# Reading a nanobody interface with CutA, swap by swap

The target is the divalent-cation tolerance protein CutA from Actinomycetota.

Target sequence: MTDACVVLTTFENRDQARPVIDALISERLVACVQMMDIESSYTWQGVVEHEPEVLVLIKTTTVVYPMLEKRLAELHPYDVPEILQIPVASGSRAYLAWMAENTR

Starting nanobody, numbered sequentially along its chain: QVQLVESGGGSVQAGGSLRLSCAASGVTFGIFYMGWFRQAPGKQREFVAAINWNDGSTYYADSVKGRFTITRDNAKNTMYLQMDSLKPEDTAVYYCNAFISDEDGPYHAYWGQGTQVTVSS

Computed backbone of the complex, before any changes:
């Protein structure tokens, strides 16, 4: 198990995500962020909905994660945003070192 | 204490225009972003537009591009949303949102109380 994790969250689109992502980067809570267009399916008020969203993959460290979770929840425009931590079991030494250097 | 106050909401017929304002008061360090969200009855709140306070870059939801224009007045800590070619689908409560630093630490998210926009067909 490494000191790294990937954190999942979603936004309506890239432009909605921008202010939140910029804030988290400015606080050095994020080494990098990757985004991909997705379709989310879920039940809302008894109705199944299918909505385009953006999945955001945040590369950070396990030490930083508690603060990242708090700040992401505070800044995120959704009432109940997706915030899921996935521990990184292993990774290349150089990339893991780079992640550590670029977070608090 | 930071407060965001929206104004300019109201009722208009489809094809009409409205201009929303949001004034930020109590700002001691700086504004990072300001933006607009909206919520129609029974729906989740959705992004409308945002402006980066430092460089003036603007961002829009696809559903409003070409019809809505966000601007800022840095001297008054106020942003505006010019809404043209309004459609009944634009009917919602519009919320001002801002990322503002209250010290030289992190930005915090602030929300206004909302202003109703109603577009009748």
């Amino acid at each position: 198990m490494t000191d790294a994790c990937v954190v999942l969250t979603t936004f309506e689109n890239r432009d909605q995500a921008r202010p939140v992502i910029d804030a988290l980067i400015s606080e050095r809570l994020v080494a990098c962020v990757q985004m991909m267009d997705i379709e989310s399916s879920y039940t809302w008020q008894g109705v199944v909905e299918h909505e385009p969203e953006v999945l955001v993959l945040i590369k950070t460290t396990t030490v930083v994660y508690p603060m990242l979770e708090k700040r992401l929840a505070e800044l995120h425009p959704y009432d109940v945003p997706e915030i899921l931590q996935i521990p990184v079991a292993s990774g290349s030494r150089a990339y893991l070192a780079w992640m550590a250097e670029n977070t608090r | 204490q930071v407060q965001l106050v929206e104004s300019g909401g109201g009722s208009v017929q489809a094809g009409g225009s409205l201009r929303l304002s949001c004034a930020a008061s109590g700002v001691t360090f700086g504004i990072f972003y300001m933006g607009w969200f909206r919520q129609a009855p029974g729906k989740q709140r959705e992004f409308v537009a945002a402006i980066n306070w430092n460089d003036g870059s603007t961002y829009y939801a696809d559903s409003v591009k070409g019809r809505f224009t966000i601007t800022r007045d840095n001297a008054k800590n106020t942003m505006y949303l010019q809404m043209d070619s309004l459609k009944p689908e634009d009917t919602a409560v519009y919320y001002c949102n801002a990322f503002i630093s209250d010290e030289d630490g992190p930005y915090h998210a602030y929300w206004g109380q909302g202003t109703q926009v109603t577009v009748s067909s």

All structures and binding effects here come from computation rather than measurement.

## Design 1: p.Tyr33Leu, p.Tyr59His, p.His108Val

Problem: How do these swaps affect the binder compared with the starting nanobody, our reference?

Solution: The design probably underperforms the reference. Originally, binder Tyr33 in CDR1 rests against target Pro19 and Asp22 and hydrogen-bonds to the latter, while binder Tyr59 in CDR2 covers target Asp15 and Arg18. Binder His108 in CDR3 only grazes the target. The variant cannot be placed reliably, so losing the tyrosine contacts is only a plausible cause.

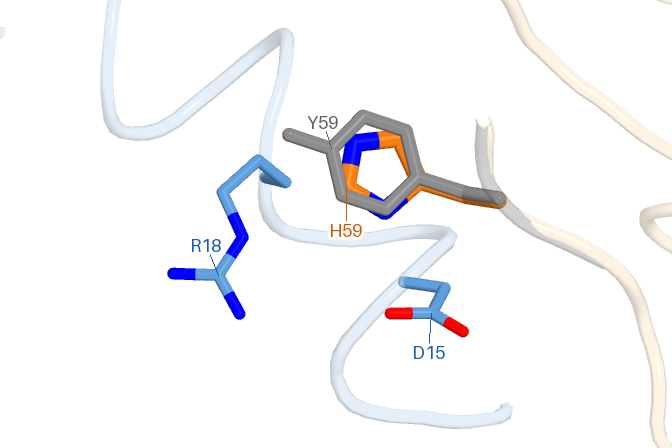
The p.Tyr59His swap is laid onto the earlier pose, with the old side chain gray, the new one orange and target Asp15 and Arg18 blue. In every panel, a dashed line is a polar contact in that particular model; the text counts only contacts that most of the models share.

## Design 2: p.Tyr33Trp, p.Phe99Tyr, p.Tyr107Phe

Problem: How do these aromatic exchanges look for binding?

Solution: Unremarkable, with predicted binding about unchanged, so the reference stays. Binder Trp33 meets target Arg18 and Pro19 but lacks the hydrogen bond to Asp22. In the binder's CDR3, Tyr99 adds a hydrogen bond to the backbone of target Leu75, and Phe107 gains contact with target Ala23. Gains and losses may cancel.

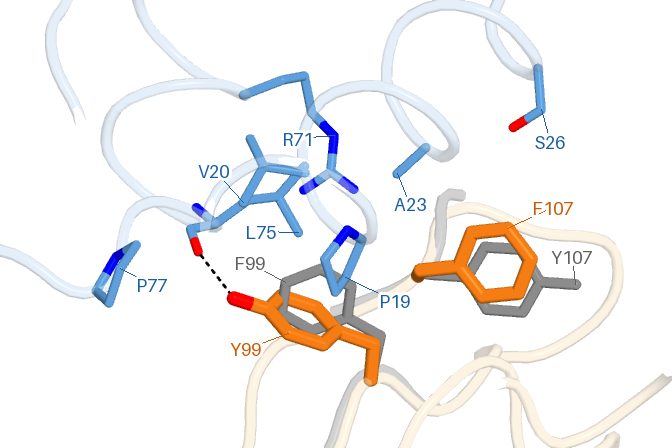
The p.Phe99Tyr and p.Tyr107Phe swaps appear with target Pro19, Val20, Ala23, Arg71 and Leu75.

## Design 3: p.Tyr33Ser, p.Pro106Tyr, p.His108Gln

Problem: Might these swaps make the nanobody a weaker binder?

Solution: Yes, it is predicted to be weaker. Serine is probably too short to replace binder Tyr33 against target Pro19 and Asp22. Replacing binder Pro106, which leans on target Arg71, may also loosen CDR3, whereas binder His108 has little contact to lose. Without a dependable model, these effects remain conjecture.

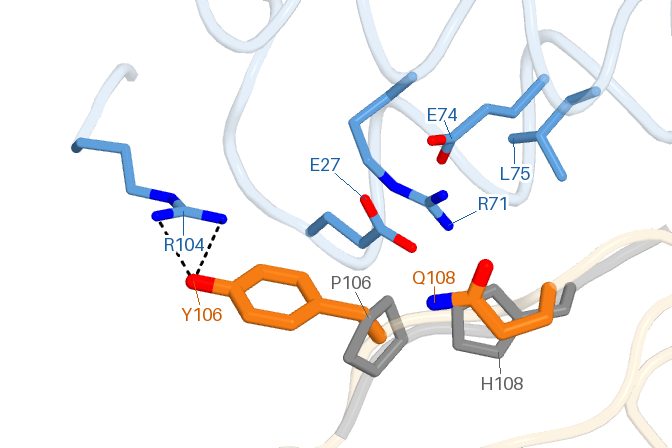
The p.Pro106Tyr and p.His108Gln swaps appear with target Glu27, Arg71, Glu74, Leu75 and Arg104.

## Design 4: p.Phe32Asp, p.Tyr107Phe

Problem: How does the binder compare with the reference after this pair?

Solution: It probably falls short. Binder Phe32 in CDR1 lies against target Asp22 and Ala23, so aspartate would trade a nonpolar ring for a negative charge beside another. Binder Tyr107 bonds to target Arg71 through backbone, which phenylalanine could preserve. Suspicion falls on position 32, although the variant's placement is uncertain.

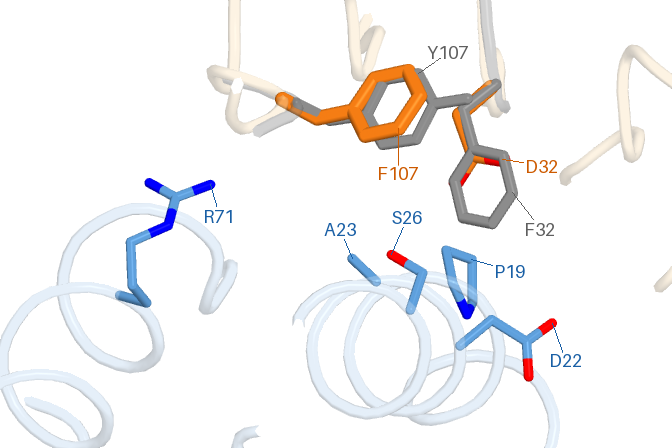
The p.Tyr107Phe and p.Phe32Asp swaps are laid onto the earlier pose near target Asp22, Ala23 and Arg71.

## Design 5: p.Ala50Thr, p.Phe99Ile

Problem: How does this pair look for binding?

Solution: Very promising: predicted binding improves greatly, and this design becomes the reference. Binder Ala50 in CDR2 has no lasting target contact, whereas threonine reaches target Pro19. Binder Ile99 keeps phenylalanine's contacts with target Pro19 and Leu75, though its contact with Val20 comes and goes between models. Binder Tyr107 also settles against target Ala23. The branched side chains may fit this helical surface more closely, but neither swap earns the credit alone.

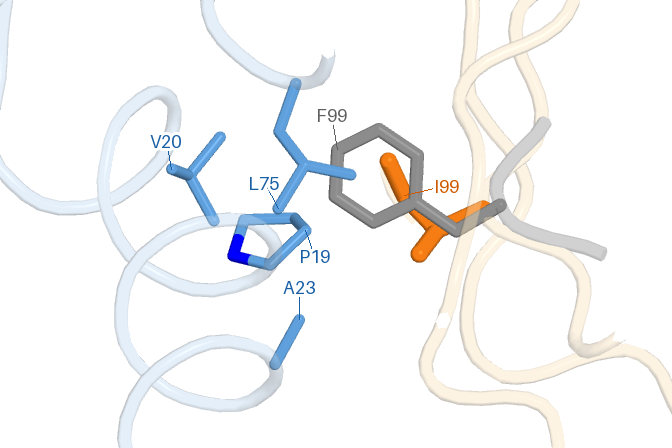
The p.Phe99Ile swap appears with target Pro19, Val20, Ala23 and Leu75.

## Design 6: p.Tyr107Ser

Problem: Would you expect serine here to weaken binding?

Solution: Yes, modelled binding is far weaker. The backbone hydrogen bonds to target Glu27 and Arg71 survive, but the ring's packing against target Ala23 and Glu27 disappears. A new hydrogen bond from binder Gln44 to target Tyr42 does not compensate. This lone swap suggests that the ring's bulk matters.

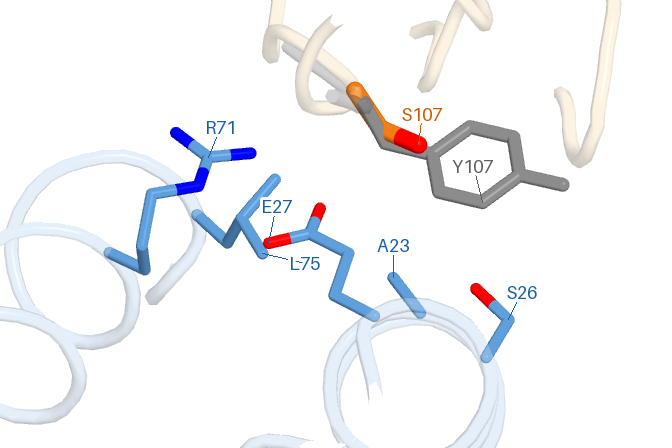
The p.Tyr107Ser swap appears with target Ala23, Ser26, Glu27 and Arg71.

## Design 7: p.Tyr33Phe, p.Tyr107His

Problem: How do these ring changes fare against the reference?

Solution: They probably underperform it by a wide margin. Lacking a hydroxyl, binder Phe33 loses its hold on target Asp22. Binder His107 gains a hydrogen bond to target Glu27 but no longer packs against it, and binder Pro106 slips off target Arg71. The added polar contact apparently cannot repay these losses.

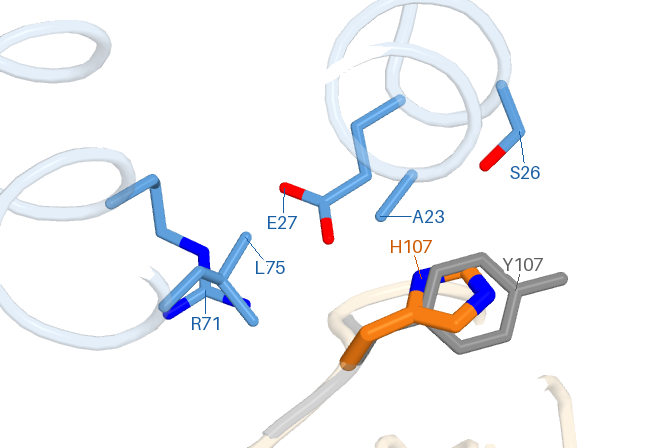
The p.Tyr107His swap appears with target Ala23, Ser26, Glu27 and Arg71.

## Design 8: p.Tyr107Phe

Problem: How does removing this hydroxyl look for binding?

Solution: Promising: computed binding improves, and Phe107 joins Thr50 and Ile99 in the reference. The ring still covers target Ala23 and Glu27 and now reaches Ser26. The backbone hydrogen bond to target Glu27 persists, while that to Arg71 drops out. A wholly nonpolar ring may sit more snugly on this helix, a benefit that is not apparent among the other swaps of designs 2 and 4.

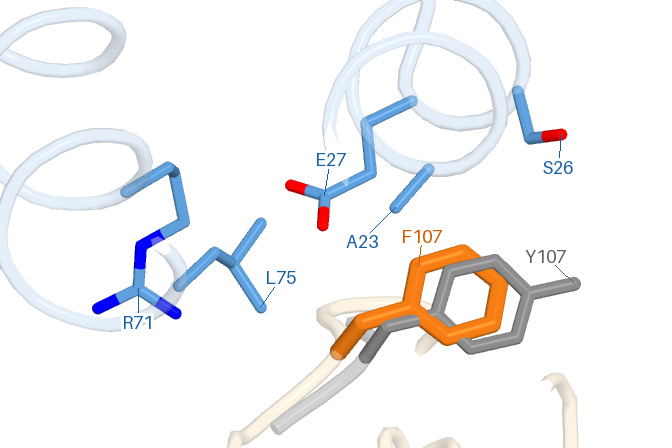
The p.Tyr107Phe swap appears with target Ala23, Ser26, Glu27 and Arg71.

## Design 9: p.Phe32Tyr, p.Tyr59Lys

Problem: Can you tell whether this pair makes a weaker binder?

Solution: It does, and by a lot in the prediction. Binder position 32 gains a hydroxyl near target Asp22 and Ala23. At binder position 59, lysine replaces a ring spanning target Asp15 and Arg18, and its charge could attract the first but repel the second. No trustworthy complex emerges to settle the cause.

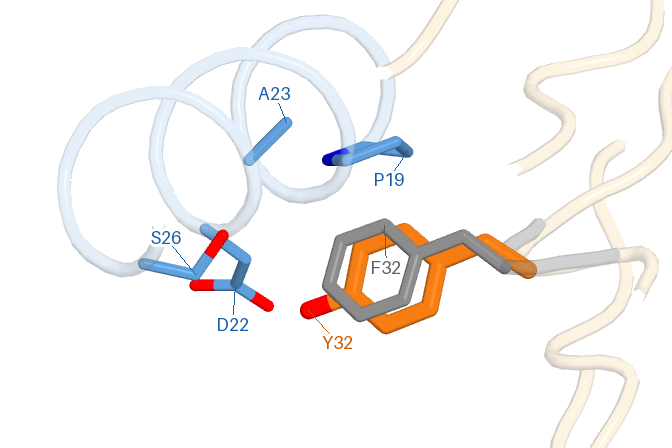
The p.Phe32Tyr swap appears with target Pro19, Asp22, Ala23 and Ser26.

## Design 10: p.Phe32Tyr, p.Ile99Gln, p.Phe107Arg

Problem: How do these more polar residues compare with the reference?

Solution: They probably do far worse. Binder Tyr32 makes no stable contact. Binder Gln99 hydrogen-bonds to the backbone of target Pro19 but abandons Val20 and Leu75, while binder Arg107 keeps target Ala23 and gives up Ser26 and Glu27. Binder Thr50 also leaves target Pro19. This widespread loss of packing is a likely explanation.

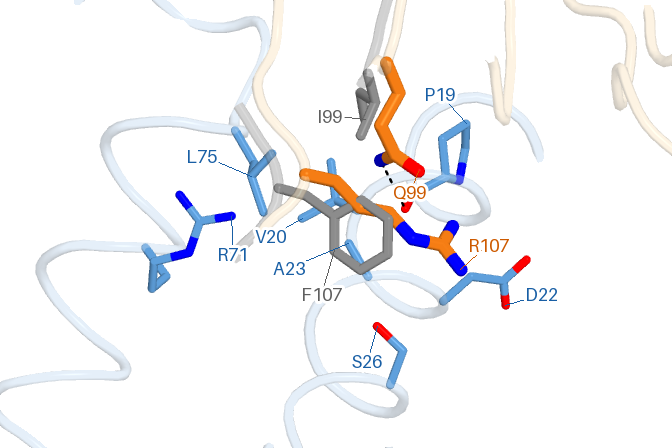
The p.Phe107Arg and p.Ile99Gln swaps appear with target Pro19, Val20, Ala23, Arg71 and Leu75.

## Design 11: p.Gly30Ser

Problem: How does this CDR1 swap look for binding?

Solution: Unremarkable: expected binding is about the same, and the swap is not kept. Neither glycine nor serine engages the target steadily, which may explain the indifference. Binder Phe107 regains a backbone hydrogen bond to target Arg71 without evident benefit.

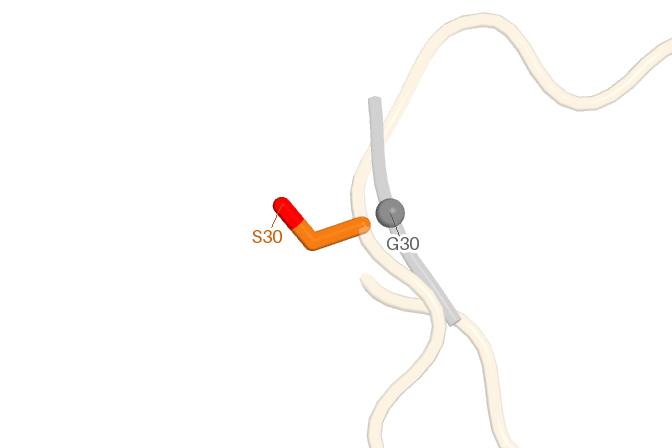
The p.Gly30Ser swap appears with no target residue close enough to draw.

## Design 12: p.Phe32Tyr, p.Ile99Val

Problem: Might these two swaps weaken the binder?

Solution: Yes, predicted binding is much weaker. Valine is one carbon smaller than binder Ile99 and may not span target Pro19, Val20 and Leu75. Binder Tyr32 again brings a hydroxyl toward target Asp22 and Ala23. The variant has no reliable placement, and either swap could be responsible.

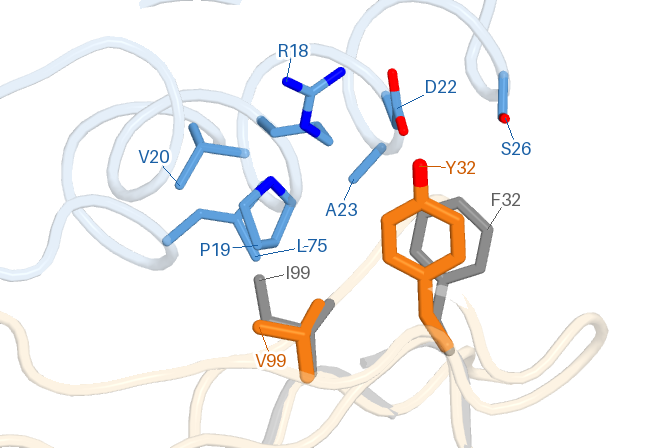
The p.Phe32Tyr and p.Ile99Val swaps are laid onto the earlier pose near target Pro19, Val20, Asp22, Ala23 and Leu75.

## Design 13: p.Gly105Arg

Problem: How does arginine here affect the binder relative to the reference?

Solution: It probably underperforms badly. Binder Gly105 in CDR3 only brushes target Glu27, and the variant cannot be positioned with confidence, so contacts do not explain the result. Glycine permits unusual backbone angles, which the loop may need while proline follows it.

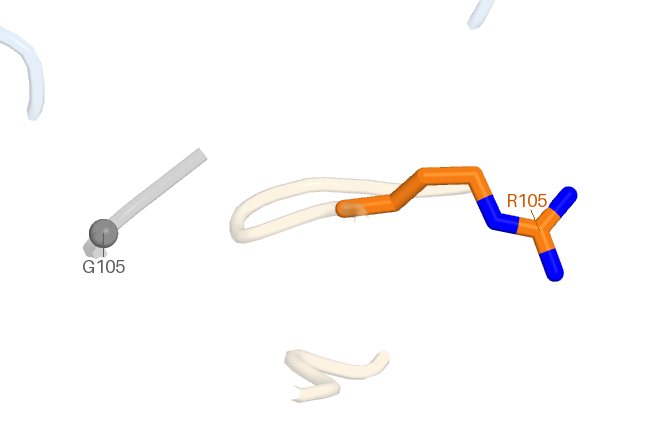
The p.Gly105Arg swap is laid onto the earlier pose, with no target residue close enough to draw.

## Design 14: p.Ile100Val, p.Gly105Arg, p.Pro106Asp

Problem: How do these CDR3 swaps look for binding?

Solution: Promising: predicted binding improves, and all three enter the reference. Binder Pro106 only skims target Glu27 and Arg71, whereas Asp106 presses against both and forms salt bridges with target Arg71 and Arg104. These may outweigh the like charge of target Glu27 and binder Ile99's lost contact with target Val20.

Binder position 100 still has no steady contact, and Arg105 merely grazes target Glu27. Arginine is costly alone, so removing the neighboring proline may let the loop accommodate it. No design isolates the aspartate's contribution.

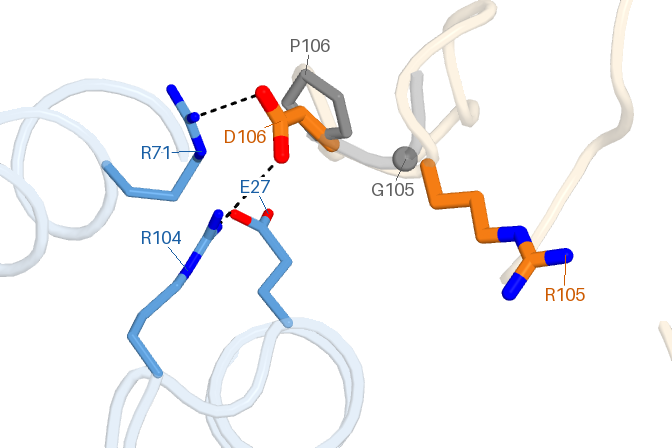
The p.Pro106Asp and p.Gly105Arg swaps appear with target Glu27, Arg71 and Arg104.

## Design 15: p.Phe32Tyr, p.Phe107Pro

Problem: Would you say this pair makes a weaker binder?

Solution: Yes, far weaker as modelled. Proline removes the binder ring covering target Ala23, Ser26 and Glu27, and its constrained backbone could disturb the hydrogen bond to Glu27. Binder Tyr32 may add a cost near target Asp22 and Ala23. Both ideas are inferences, since no convincing bound arrangement emerges.

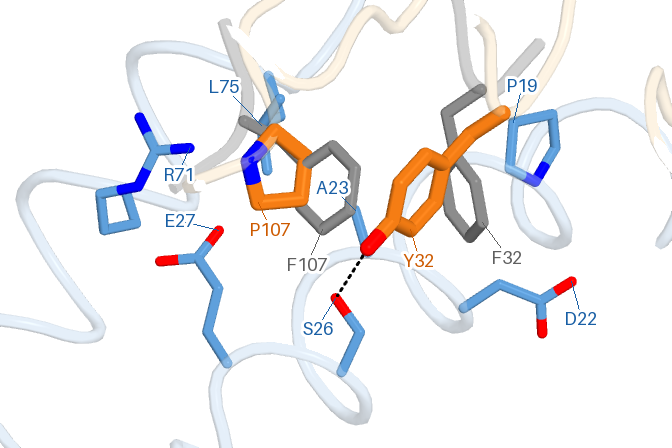
The p.Phe107Pro and p.Phe32Tyr swaps appear with target Asp22, Ala23, Ser26 and Glu27.

## Design 16: p.Tyr33Thr, p.Tyr59Met, p.Phe107Gln

Problem: How does this combination compare with the reference?

Solution: It probably falls far below it. The binder gives up three rings: Tyr33 on target Pro19 and Asp22, Tyr59 on target Asp15 and Arg18, and Phe107 on target Ala23, Ser26 and Glu27. Smaller or more flexible side chains may cover this helix poorly, though their contacts cannot be reliably modelled.

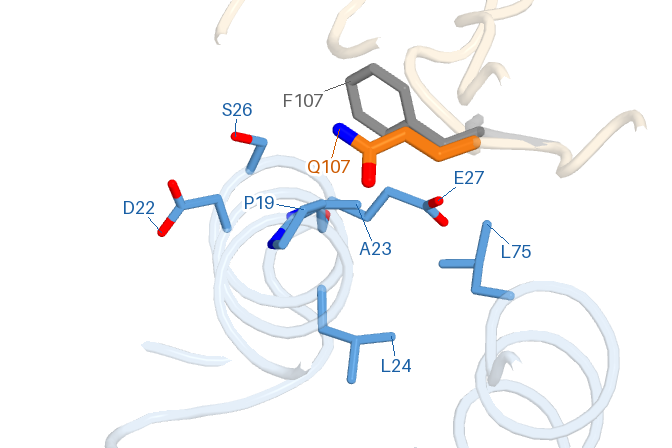
The p.Phe107Gln swap is laid onto the earlier pose near target Ala23, Ser26 and Glu27.

## Design 17: p.Phe32Tyr, p.Tyr33Trp

Problem: How do these neighboring swaps look for binding?

Solution: Poor; computed binding deteriorates sharply. Binder Tyr32 keeps its packing on target Asp22 and Ala23 and even hydrogen-bonds to Ser26. Binder Trp33 keeps target Pro19 but trades Asp22 for Arg18. Design 2 tolerates that trade, whereas every design containing Tyr32 fares badly. Tyr32 is therefore suspect, though it is never tried alone and its contacts here reveal no fault.

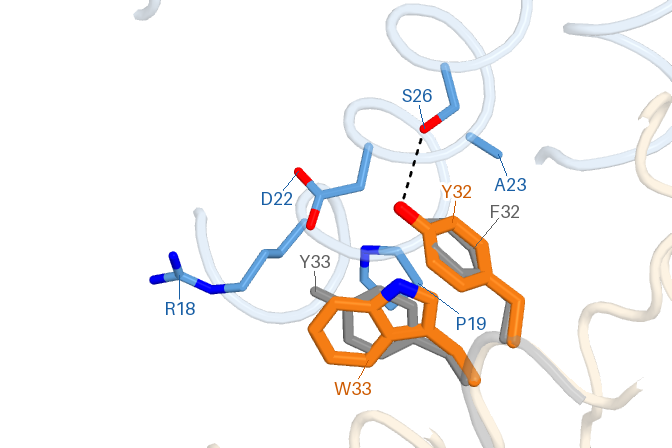
The p.Phe32Tyr and p.Tyr33Trp swaps appear with target Arg18, Pro19, Asp22, Ala23 and Ser26.

## What CutA wants from a binder

Design 14 is the best overall, with a confidently modelled interface and far better predicted binding than the start. It carries p.Ala50Thr, p.Phe99Ile, p.Ile100Val, p.Gly105Arg, p.Pro106Asp and p.Tyr107Phe.

Final sequence: QVQLVESGGGSVQAGGSLRLSCAASGVTFGIFYMGWFRQAPGKQREFVATINWNDGSTYYADSVKGRFTITRDNAKNTMYLQMDSLKPEDTAVYYCNAIVSDEDRDFHAYWGQGTQVTVSS

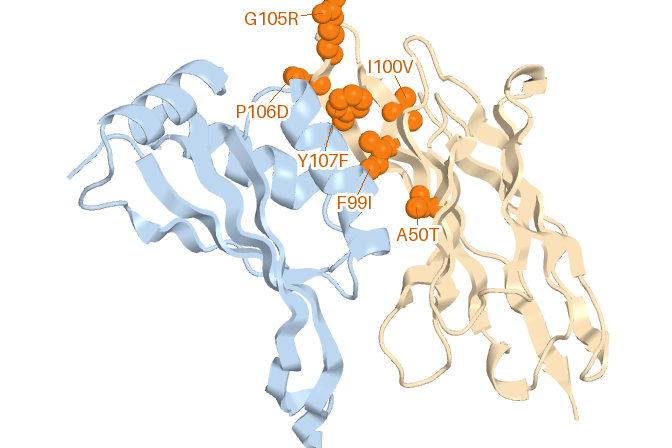
The final complex shows the target in pale blue and the binder in pale orange, with side chains that differ from the start as orange spheres.

The predictions favor close packing along the target helix from Asp15 to Glu27. The clearest evidence concerns binder position 107, where phenylalanine beats tyrosine and tyrosine far surpasses serine. Binder Thr50 and Ile99 are favored as a branched pair around target Pro19. The models also favor keeping binder Phe32, Tyr59 and Tyr33, whose hydroxyl suits target Asp22, although these positions change only in combinations.

Beside that helix, the predictions favor an acidic binder residue at 106, facing target Arg71 and Arg104, in the company of binder Val100 and Arg105. The binder's framework supplies further contacts that no swap tests: Phe37 and Trp111 on target Pro77, Phe47 on target Asp15 and Gln16, and Gln44 on target Tyr42 and Trp44.

The predictions discourage removing the aromatic rings at binder positions 33, 59 and 107, placing aspartate or tyrosine at 32, and introducing Arg105 alone. They give no reward for an extra hydrogen bond bought at the expense of packing.